The starting design was a 122-residue nanobody set against a helical face of an ABM domain-containing protein from Enterobacterales. All structures and binding outcomes here were computed, and none was measured.

Target sequence: MSDKPILIIASMIAKPGKGDELYEVLQRCVPPSRLEQGNVHYDLYRSVENSDSFLFHETWKNAAAVDLHEAQPHFLTLLKEAGPLLAEAPLINKI

Starting nanobody: QVQLVESGGGLVQAGGSLRLSCAASGSTSGIDKVGWYRQAPGKQRELVAVISSRGRTGYADSVEGRSTISSDNAKNTVYLQLSSLKPEDTAVYYCNALRINIGSPTLPEEYWGQGTQVTVSS

Folding the sequences together gives this model.
């Protein structure tokens, strides 16, 4: 179970008027995450119907790959910069 | 409020081994992950290995098969055993303790040590 691929769906909503700023923060994390050996894919989406709403759709080879990702400097930078821009806690599902 | 002290670095010949220690003190409850990082001169800091609070480990490709991260919770210490050392492993090694707070709007908390130098001669 823990050695199977991990699918992550992370939903984020920016504070009113902060959607573009959040986009810039989130998109900077995409290229370095795709370079991680354990990454299968790492995709950022922005809602057409609500420009403050974002989703990451990611697959990692296993749970250890997720632990490595969550310790990467680019991920920690994303958390620090995105946190003040969010209207609420992210909704994160790991399947 | 968490302090980390690295030790165990030094000069070693290629092919040798070292065990690095990261001793933690202060308010260590709630630490989610401890990572070992390294930074060679002129290069960016890179993740070497990570251990979660549940004991799961992960390794960067550059050290996989040549390193072991482990913890001794009674001593609040995380170890990085490096073996088959190469000159490209020369760097300052840092440990970092992370309180990530996933599922919360609070900012992640990072605590860094001062670093320990590892020098591998050819």

Residues are numbered sequentially along each chain, not by an antibody scheme. The nanobody's Lys33 (CDR1) and Arg56 (CDR2) formed salt bridges with target Asp67, and Lys33 also paired with Glu70. Framework Tyr37 and Leu47, with Val50 of CDR2, gathered around target Ala71, while CDR3 reached across target Leu76, Leu79 and Lys80. Every design altered the nanobody of the reference, the best design up to that point.

## Design 1

Arginine 56 and threonine 57 went to histidine, serine 104 to arginine, and glutamate 110 to aspartate. Arg56 had bridged to target Asp67 and rested on Ala63, and CDR3's Glu110 had met target Leu76 and Lys80. The other two were peripheral. The predicted consequence was greatly weakened binding, and the reference stood. Asp110 kept the Lys80 bridge, but His56 only grazed Asp67. Histidine is shorter than arginine and mostly uncharged, so that lost bridge was a likely cause.

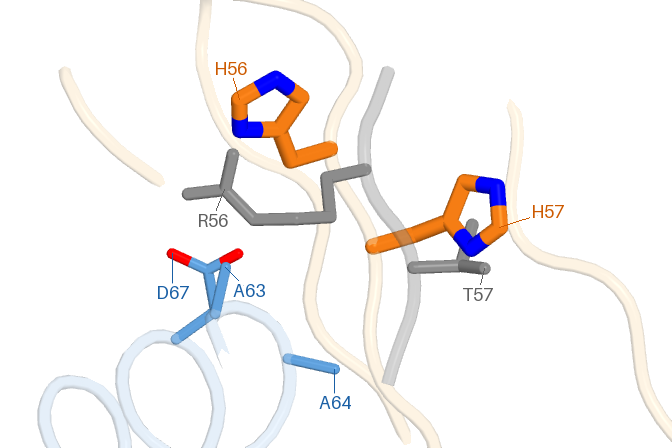
Arginine 56 and threonine 57 to histidine near target Ala63, Ala64 and Asp67, with old side chains gray, new ones orange and target residues blue. These views use one predicted model apiece and draw its polar contacts as dashes; the text goes by what most predictions agree on, which may be fewer bonds.

## Design 2

Arginine 54, a CDR2 residue without lasting target contact, became glutamate. Isoleucine 100, which lay against target Glu70 from CDR3, became phenylalanine. Modelled binding rose, making this the reference. Glu54 remained out of contact, while Phe100 packed against target Phe75 and Leu79. The ring's reach into this hydrophobic patch probably explained the gain, though the swaps were not separated.

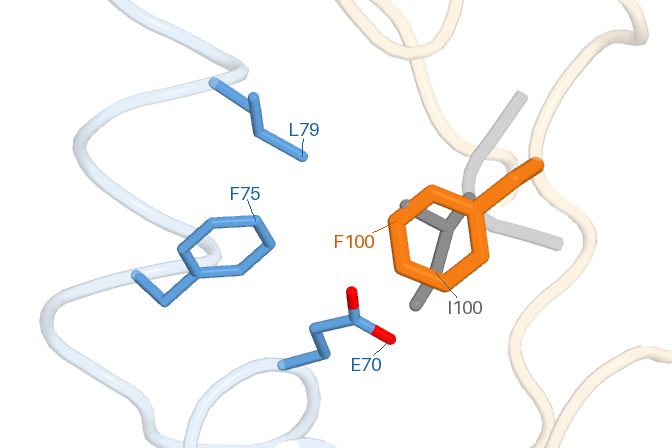
Isoleucine 100 to phenylalanine, with target Glu70, Phe75 and Leu79.

## Design 3

Lysine 33 to asparagine and arginine 56 to aspartate replaced the residues bridging to target Asp67 and, for Lys33, Glu70. Against the reference, predicted binding was far weaker, and the pair was dropped. No reliable pose emerged. Removing both positive charges and adding a negative one plausibly left the binder mismatched with this acidic patch.

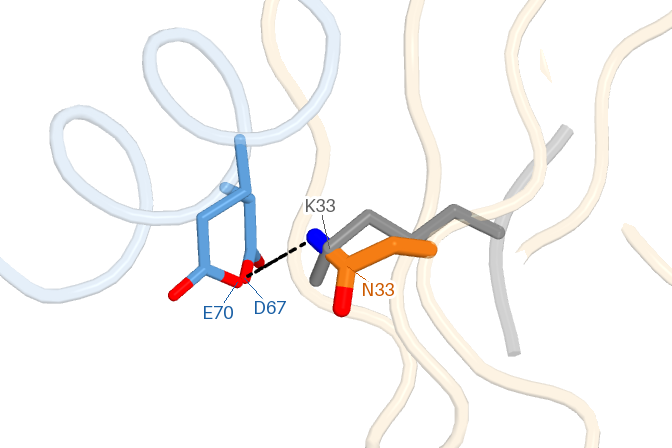
Lysine 33 to asparagine, with target Asp67 and Glu70.

## Design 4

Valine 50, seated on target Asp67, Leu68 and Ala71, became phenylalanine. Threonine 106 of CDR3, on target Pro90, became arginine. The computed effect was unfavorable, and neither was kept. Phe50 had the same partners as valine, but Lys33 lost its Asp67 bridge and Leu47 left target Leu68, suggesting that the ring crowded its neighbors. Arg106 found no stable partner.

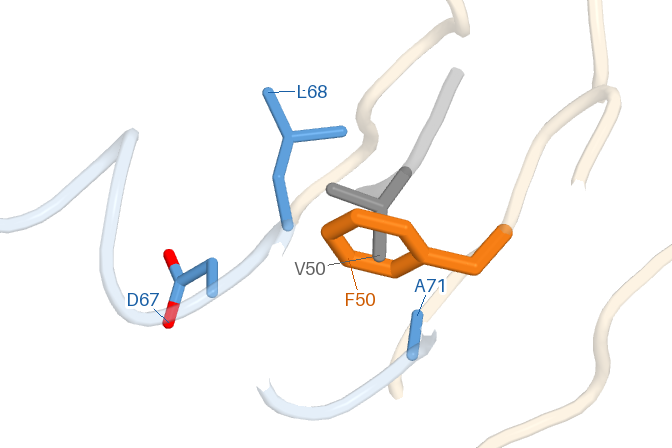
Valine 50 to phenylalanine, with target Asp67, Leu68 and Ala71.

## Design 5

Threonine 106 to asparagine and glutamate 110 to alanine replaced residues touching target Pro90 and target Leu76 and Lys80, respectively. The predicted verdict was essentially unchanged binding, so the reference stayed. Asn106 brushed target Ala89, Ala110 lost contact, and the binder's Trp112 settled on Leu76. The Lys80 bridge seemed dispensable, as exposed salt bridges often are.

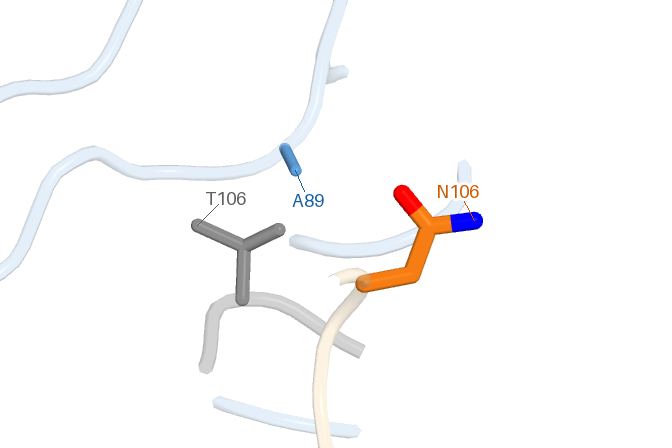
Threonine 106 to asparagine near target Ala89, with the old binder overlaid on the new pose.

## Design 6

In CDR2, serine 52 became phenylalanine and glycine 58 became serine. The former had skimmed target Asp67, the latter Ala64 and Leu68. The modelled consequence was preserved binding, with no change of reference. Phe52 packed on Asp67, while Ser58 hydrogen-bonded to it and met Leu68. Lys33, however, lost its salt bridges, so gains and losses may have cancelled.

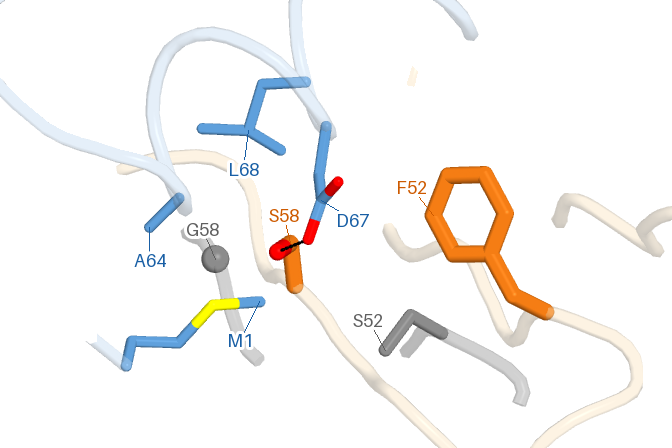
Glycine 58 to serine and serine 52 to phenylalanine, with target Met1, Ala64, Asp67 and Leu68.

## Design 7

Lysine 33, the partner of target Asp67 and Glu70, went to asparagine, and glutamate 110, the partner of Lys80, to isoleucine. Predicted binding dropped sharply, and both were discarded. The pose shifted, with Ile110 on target Leu76 and Leu79 and Asn33 scarcely reaching Glu70. Since design 5 had tolerated losing Glu110, the short asparagine was the likelier cause.

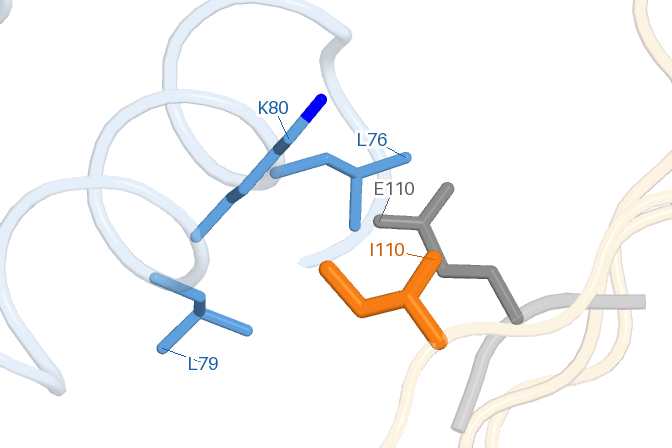
Glutamate 110 to isoleucine, with target Leu76, Leu79 and Lys80.

## Design 8

Tyrosine 59 became phenylalanine, glycine 103 leucine, serine 104 histidine and proline 105 alanine. Tyr59, in CDR2, had grazed target Leu68, and the three CDR3 residues had at most brushed Ala89. Computed binding was about equivalent to that of the reference, which was retained. The new side chains were just as marginal, which probably explained the tolerance.

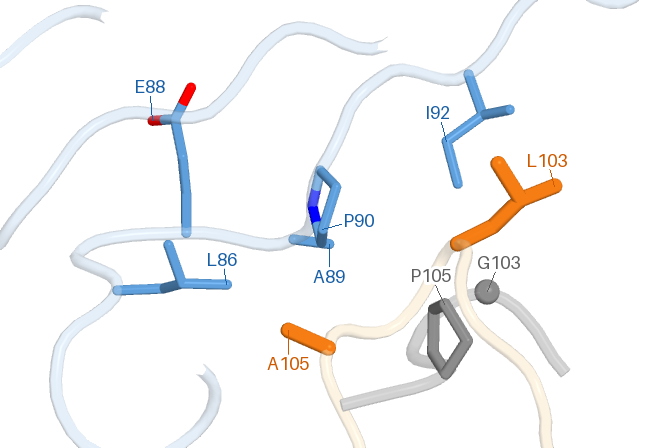
Proline 105 to alanine and glycine 103 to leucine near target Leu86, Glu88, Ala89, Pro90 and Ile92, with the old binder overlaid on the new pose.

## Design 9

Arginine 56, on target Ala63 and Asp67, became leucine, and tyrosine 59, at the edge of target Leu68, became serine. The predicted effect was strongly unfavorable, and the reference held. Both new residues made only glancing contact. Leucine cannot pair with a carboxylate, and the result echoed the other designs lacking Arg56, although none changed it alone.

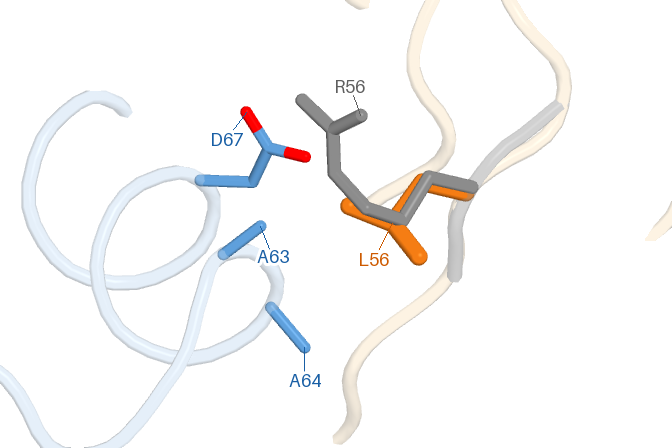
Arginine 56 to leucine, with target Ala63, Ala64 and Asp67.

## Design 10

Lysine 33 and isoleucine 102 both went to tyrosine. Lys33 had bridged target Asp67 and Glu70, while Ile102 of CDR3 had no persistent contact in the reference. The modelled verdict was improved binding, and this became the reference. Tyr33 hydrogen-bonded to both acids and packed against them, and Tyr102 reached target Leu79 and Ile92. Position 33 apparently needed no charge if a long hydrogen-bond donor took its place, though the added CDR3 packing may have supplied the gain.

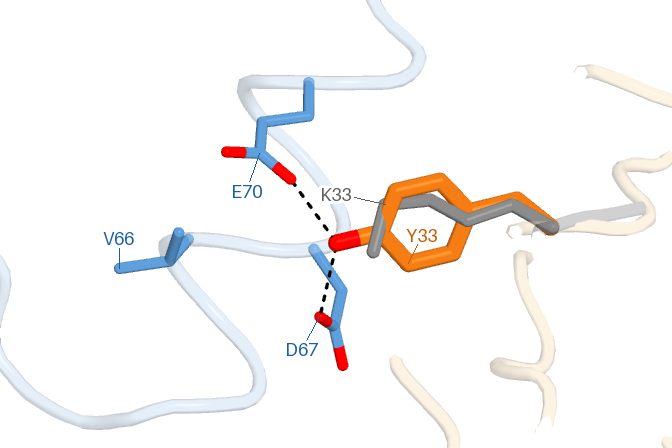
Lysine 33 to tyrosine, with target Val66, Asp67 and Glu70.

## Design 11

Valine 50, on target Asp67, Leu68 and Ala71, became arginine, and glutamate 110, on Leu76 and Lys80, became glutamine. The predicted consequence was much weaker binding, and neither was adopted. Arg50 bridged to Asp67 and Gln110 bonded to the Leu76 backbone, but the pose moved, and Tyr33 and Arg56 lost packing. As with phenylalanine, a large residue at 50 seemed to disturb its surroundings.

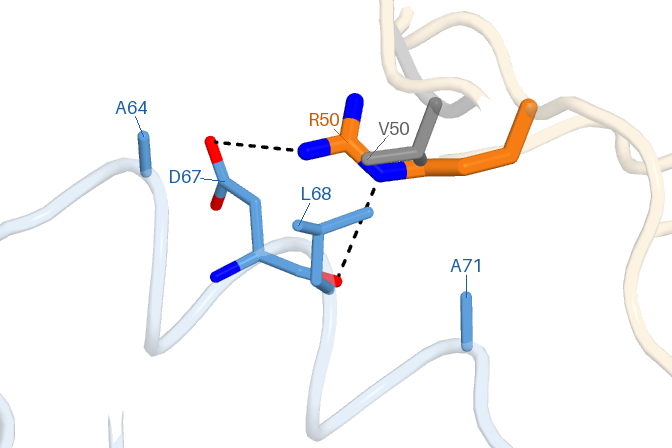
Valine 50 to arginine, with target Ala64, Asp67, Leu68 and Ala71.

## Design 12

Threonine 57 became leucine, threonine 106 serine, proline 108 valine and glutamate 110 aspartate. Thr57 had grazed target Ala64, Thr106 had touched Pro90, Pro108 Leu79 and Lys80, and Glu110 Leu76 and Lys80. Computed binding rose, and all four entered the reference. Val108 kept proline's partners and Asp110 the salt bridge, while Leu57 and Ser106 were marginal. The binder's Tyr102 gained target Pro90, and its Leu107 gained Leu79 and Gly83. CDR3 may have settled more snugly, but no single swap could be credited.

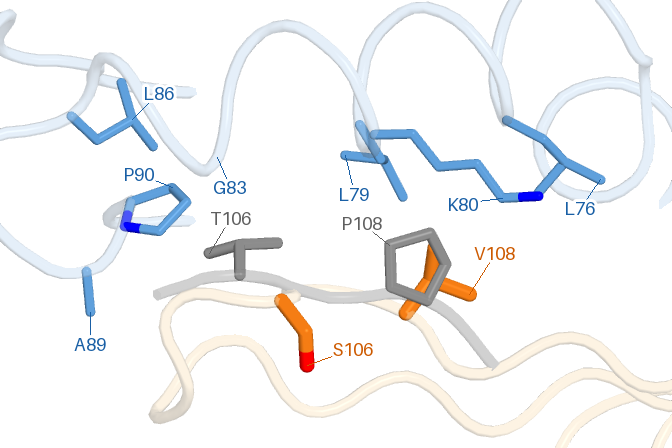
Proline 108 to valine and threonine 106 to serine, with target Leu76, Leu79, Lys80, Gly83, Leu86, Ala89 and Pro90.

## Design 13

Tyrosine 33, bonded to target Asp67 and Glu70, went to arginine. Leucine 98 of CDR3, on target Ala71 and Leu76, went to tryptophan. Predicted binding was weaker than that of the reference, which stayed. Arg33 bridged both acids and Trp98 kept leucine's partners, yet the binder's Tyr37, Val50 and Arg56 each lost packing. Tryptophan's bulk or the missing tyrosine ring may have loosened the fit.

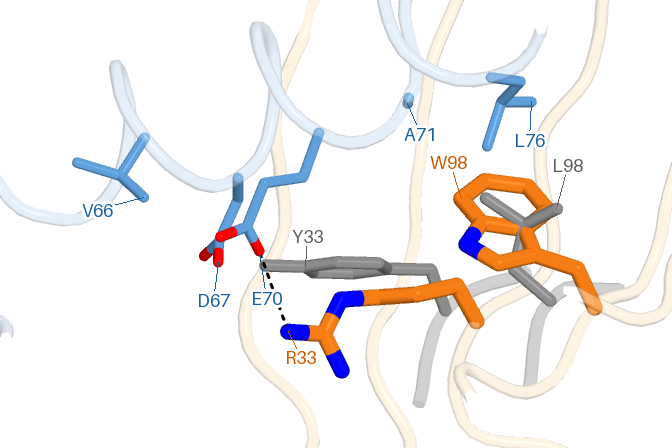
Tyrosine 33 to arginine and leucine 98 to tryptophan, with target Val66, Asp67, Glu70, Ala71 and Leu76.

## Design 14

Tyrosine 59 became phenylalanine, phenylalanine 100 leucine, tyrosine 102 alanine and leucine 107 arginine. Tyr59 was peripheral, but the other three had surrounded target Leu79 and between them covered Phe75, Leu86, Pro90 and Ile92. The modelled effect was unfavorable, and the set was dropped. Leu100 touched only target Glu70, and Ala102 and Arg107 lost contact. Uncovering the hydrophobic patch was the probable cost.

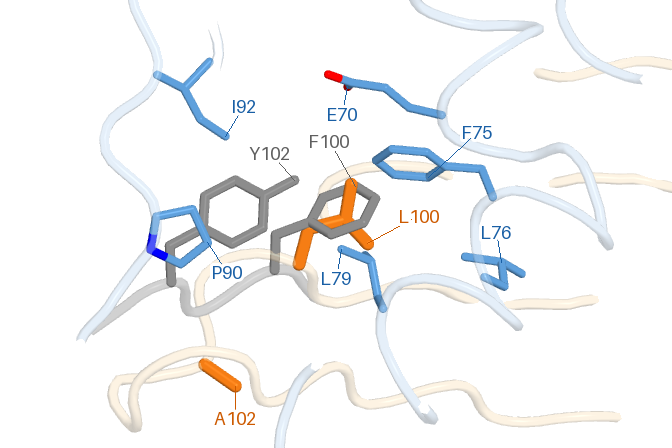
Phenylalanine 100 to leucine and tyrosine 102 to alanine, with target Glu70, Phe75, Leu76, Leu79, Pro90 and Ile92.

## Design 15

Tyrosine 33 went to asparagine, serine 52 to arginine, phenylalanine 100 to serine and valine 108 to isoleucine. Tyr33 had held target Asp67 and Glu70, with Ser52 nearby, while Phe100 and Val108 had shared Leu79. The predicted verdict was greatly reduced binding, leaving the reference in place. Arg52 bridged both acids and Ile108 added target Leu76, but Asn33 and Ser100 lost contact. The additions apparently could not make up for both rings.

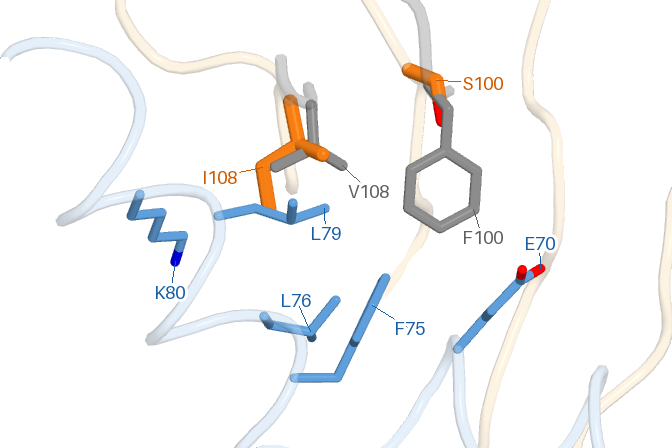
Valine 108 to isoleucine and phenylalanine 100 to serine, with target Glu70, Phe75, Leu76, Leu79 and Lys80.

## Design 16

Leucine 57 became asparagine, tyrosine 59 threonine, leucine 98 arginine and aspartate 110 glycine. The first two were peripheral, Leu98 had covered target Ala71 and Leu76, and Asp110 had paired with Lys80. The computed consequence was weakened binding, and none was kept. Arg98 retained leucine's partners, Gly110 lost the bridge, and Phe100 slipped off target Glu70. A charge on a nonpolar spot may have hurt, but the contacts did not settle the cause.

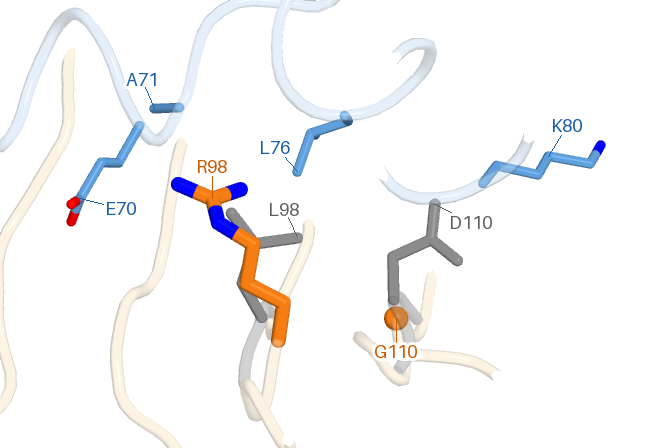
Leucine 98 to arginine and aspartate 110 to glycine, with target Glu70, Ala71, Leu76 and Lys80.

## Design 17

Tyrosine 33 and serine 52, both facing target Asp67, went to aspartate. Tyrosine 59, beside target Leu68, went to leucine, and aspartate 110, paired with Lys80, to tyrosine. Predicted binding fell steeply, and the reference stood. Tyr110 packed on target Leu76 and Lys80, but Asp33 lost contact and Asp52 sat close to Asp67. Repulsion between like charges probably compounded the loss of Tyr33.

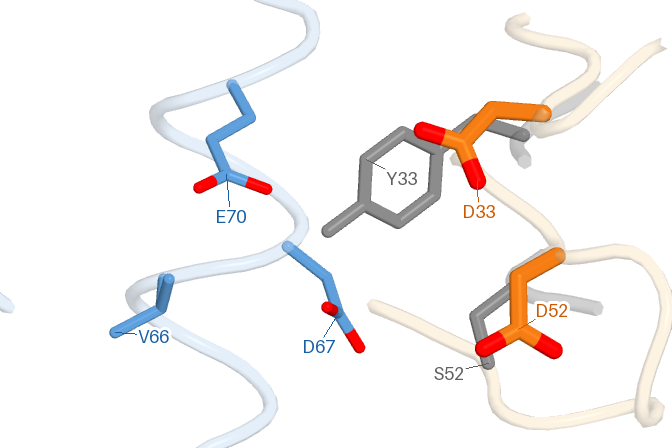
Tyrosine 33 and serine 52 to aspartate, with target Val66, Asp67 and Glu70.

## Design 18

Tyrosine 33, on target Asp67 and Glu70, became valine. Leucine 107, among target Leu79, Gly83, Leu86 and Pro90, became glutamate. Against the reference, modelled binding was far weaker, and both were rejected. Neither new residue held a contact, and Phe100 left target Phe75. Valine cannot hydrogen-bond through its side chain, and glutamate suits a nonpolar patch poorly, so both probably contributed.

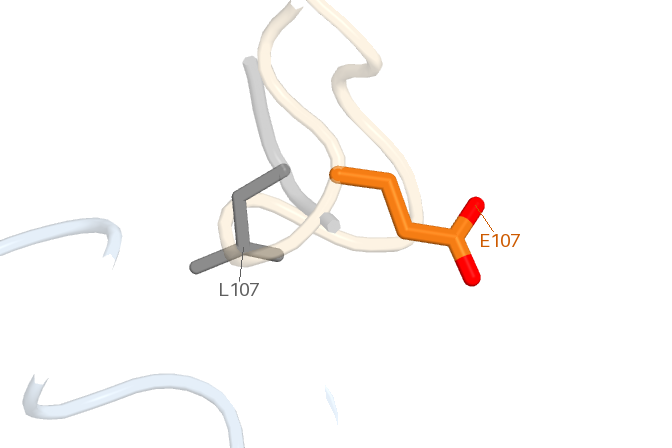
Leucine 107 to glutamate, with the old binder overlaid on the new pose and no target residue near enough to draw.

## What the predictions favor

Design 12 was the best overall, with a confidently modelled interface and predicted binding far above the start. It carried Tyr33, Glu54, Leu57, Phe100, Tyr102, Ser106, Val108 and Asp110.

Final nanobody: QVQLVESGGGLVQAGGSLRLSCAASGSTSGIDYVGWYRQAPGKQRELVAVISSEGRLGYADSVEGRSTISSDNAKNTVYLQLSSLKPEDTAVYYCNALRFNYGSPSLVEDYWGQGTQVTVSS

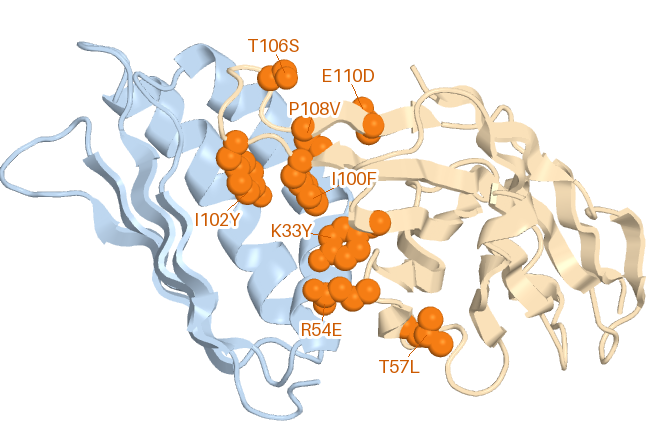
The final complex, with the target pale blue, the binder pale orange and side chains that differ from the start as orange spheres.

At the target's acidic Asp67 and Glu70, the predictions favored binder Arg56 and a long hydrogen-bond donor at 33, with tyrosine in the best design. Around target Ala71, they favored modest hydrophobic residues, Val50 and Leu98, beside the unaltered framework Tyr37 and Leu47. Over the hydrophobic patch around target Leu79, they favored aromatic rings at 100 and 102 and leucine at 107, supported by Val108. Binder positions 103 to 106 and the bridge from 110 to target Lys80 appeared more forgiving.

Since swaps always came in groups, the warnings are inferences: avoid replacing Arg56, short side chains at 33, negative charge facing the target's acids, bulk at 50 or 98, and charge at 107. New salt bridges did not rescue predicted binding when the surrounding packing was lost.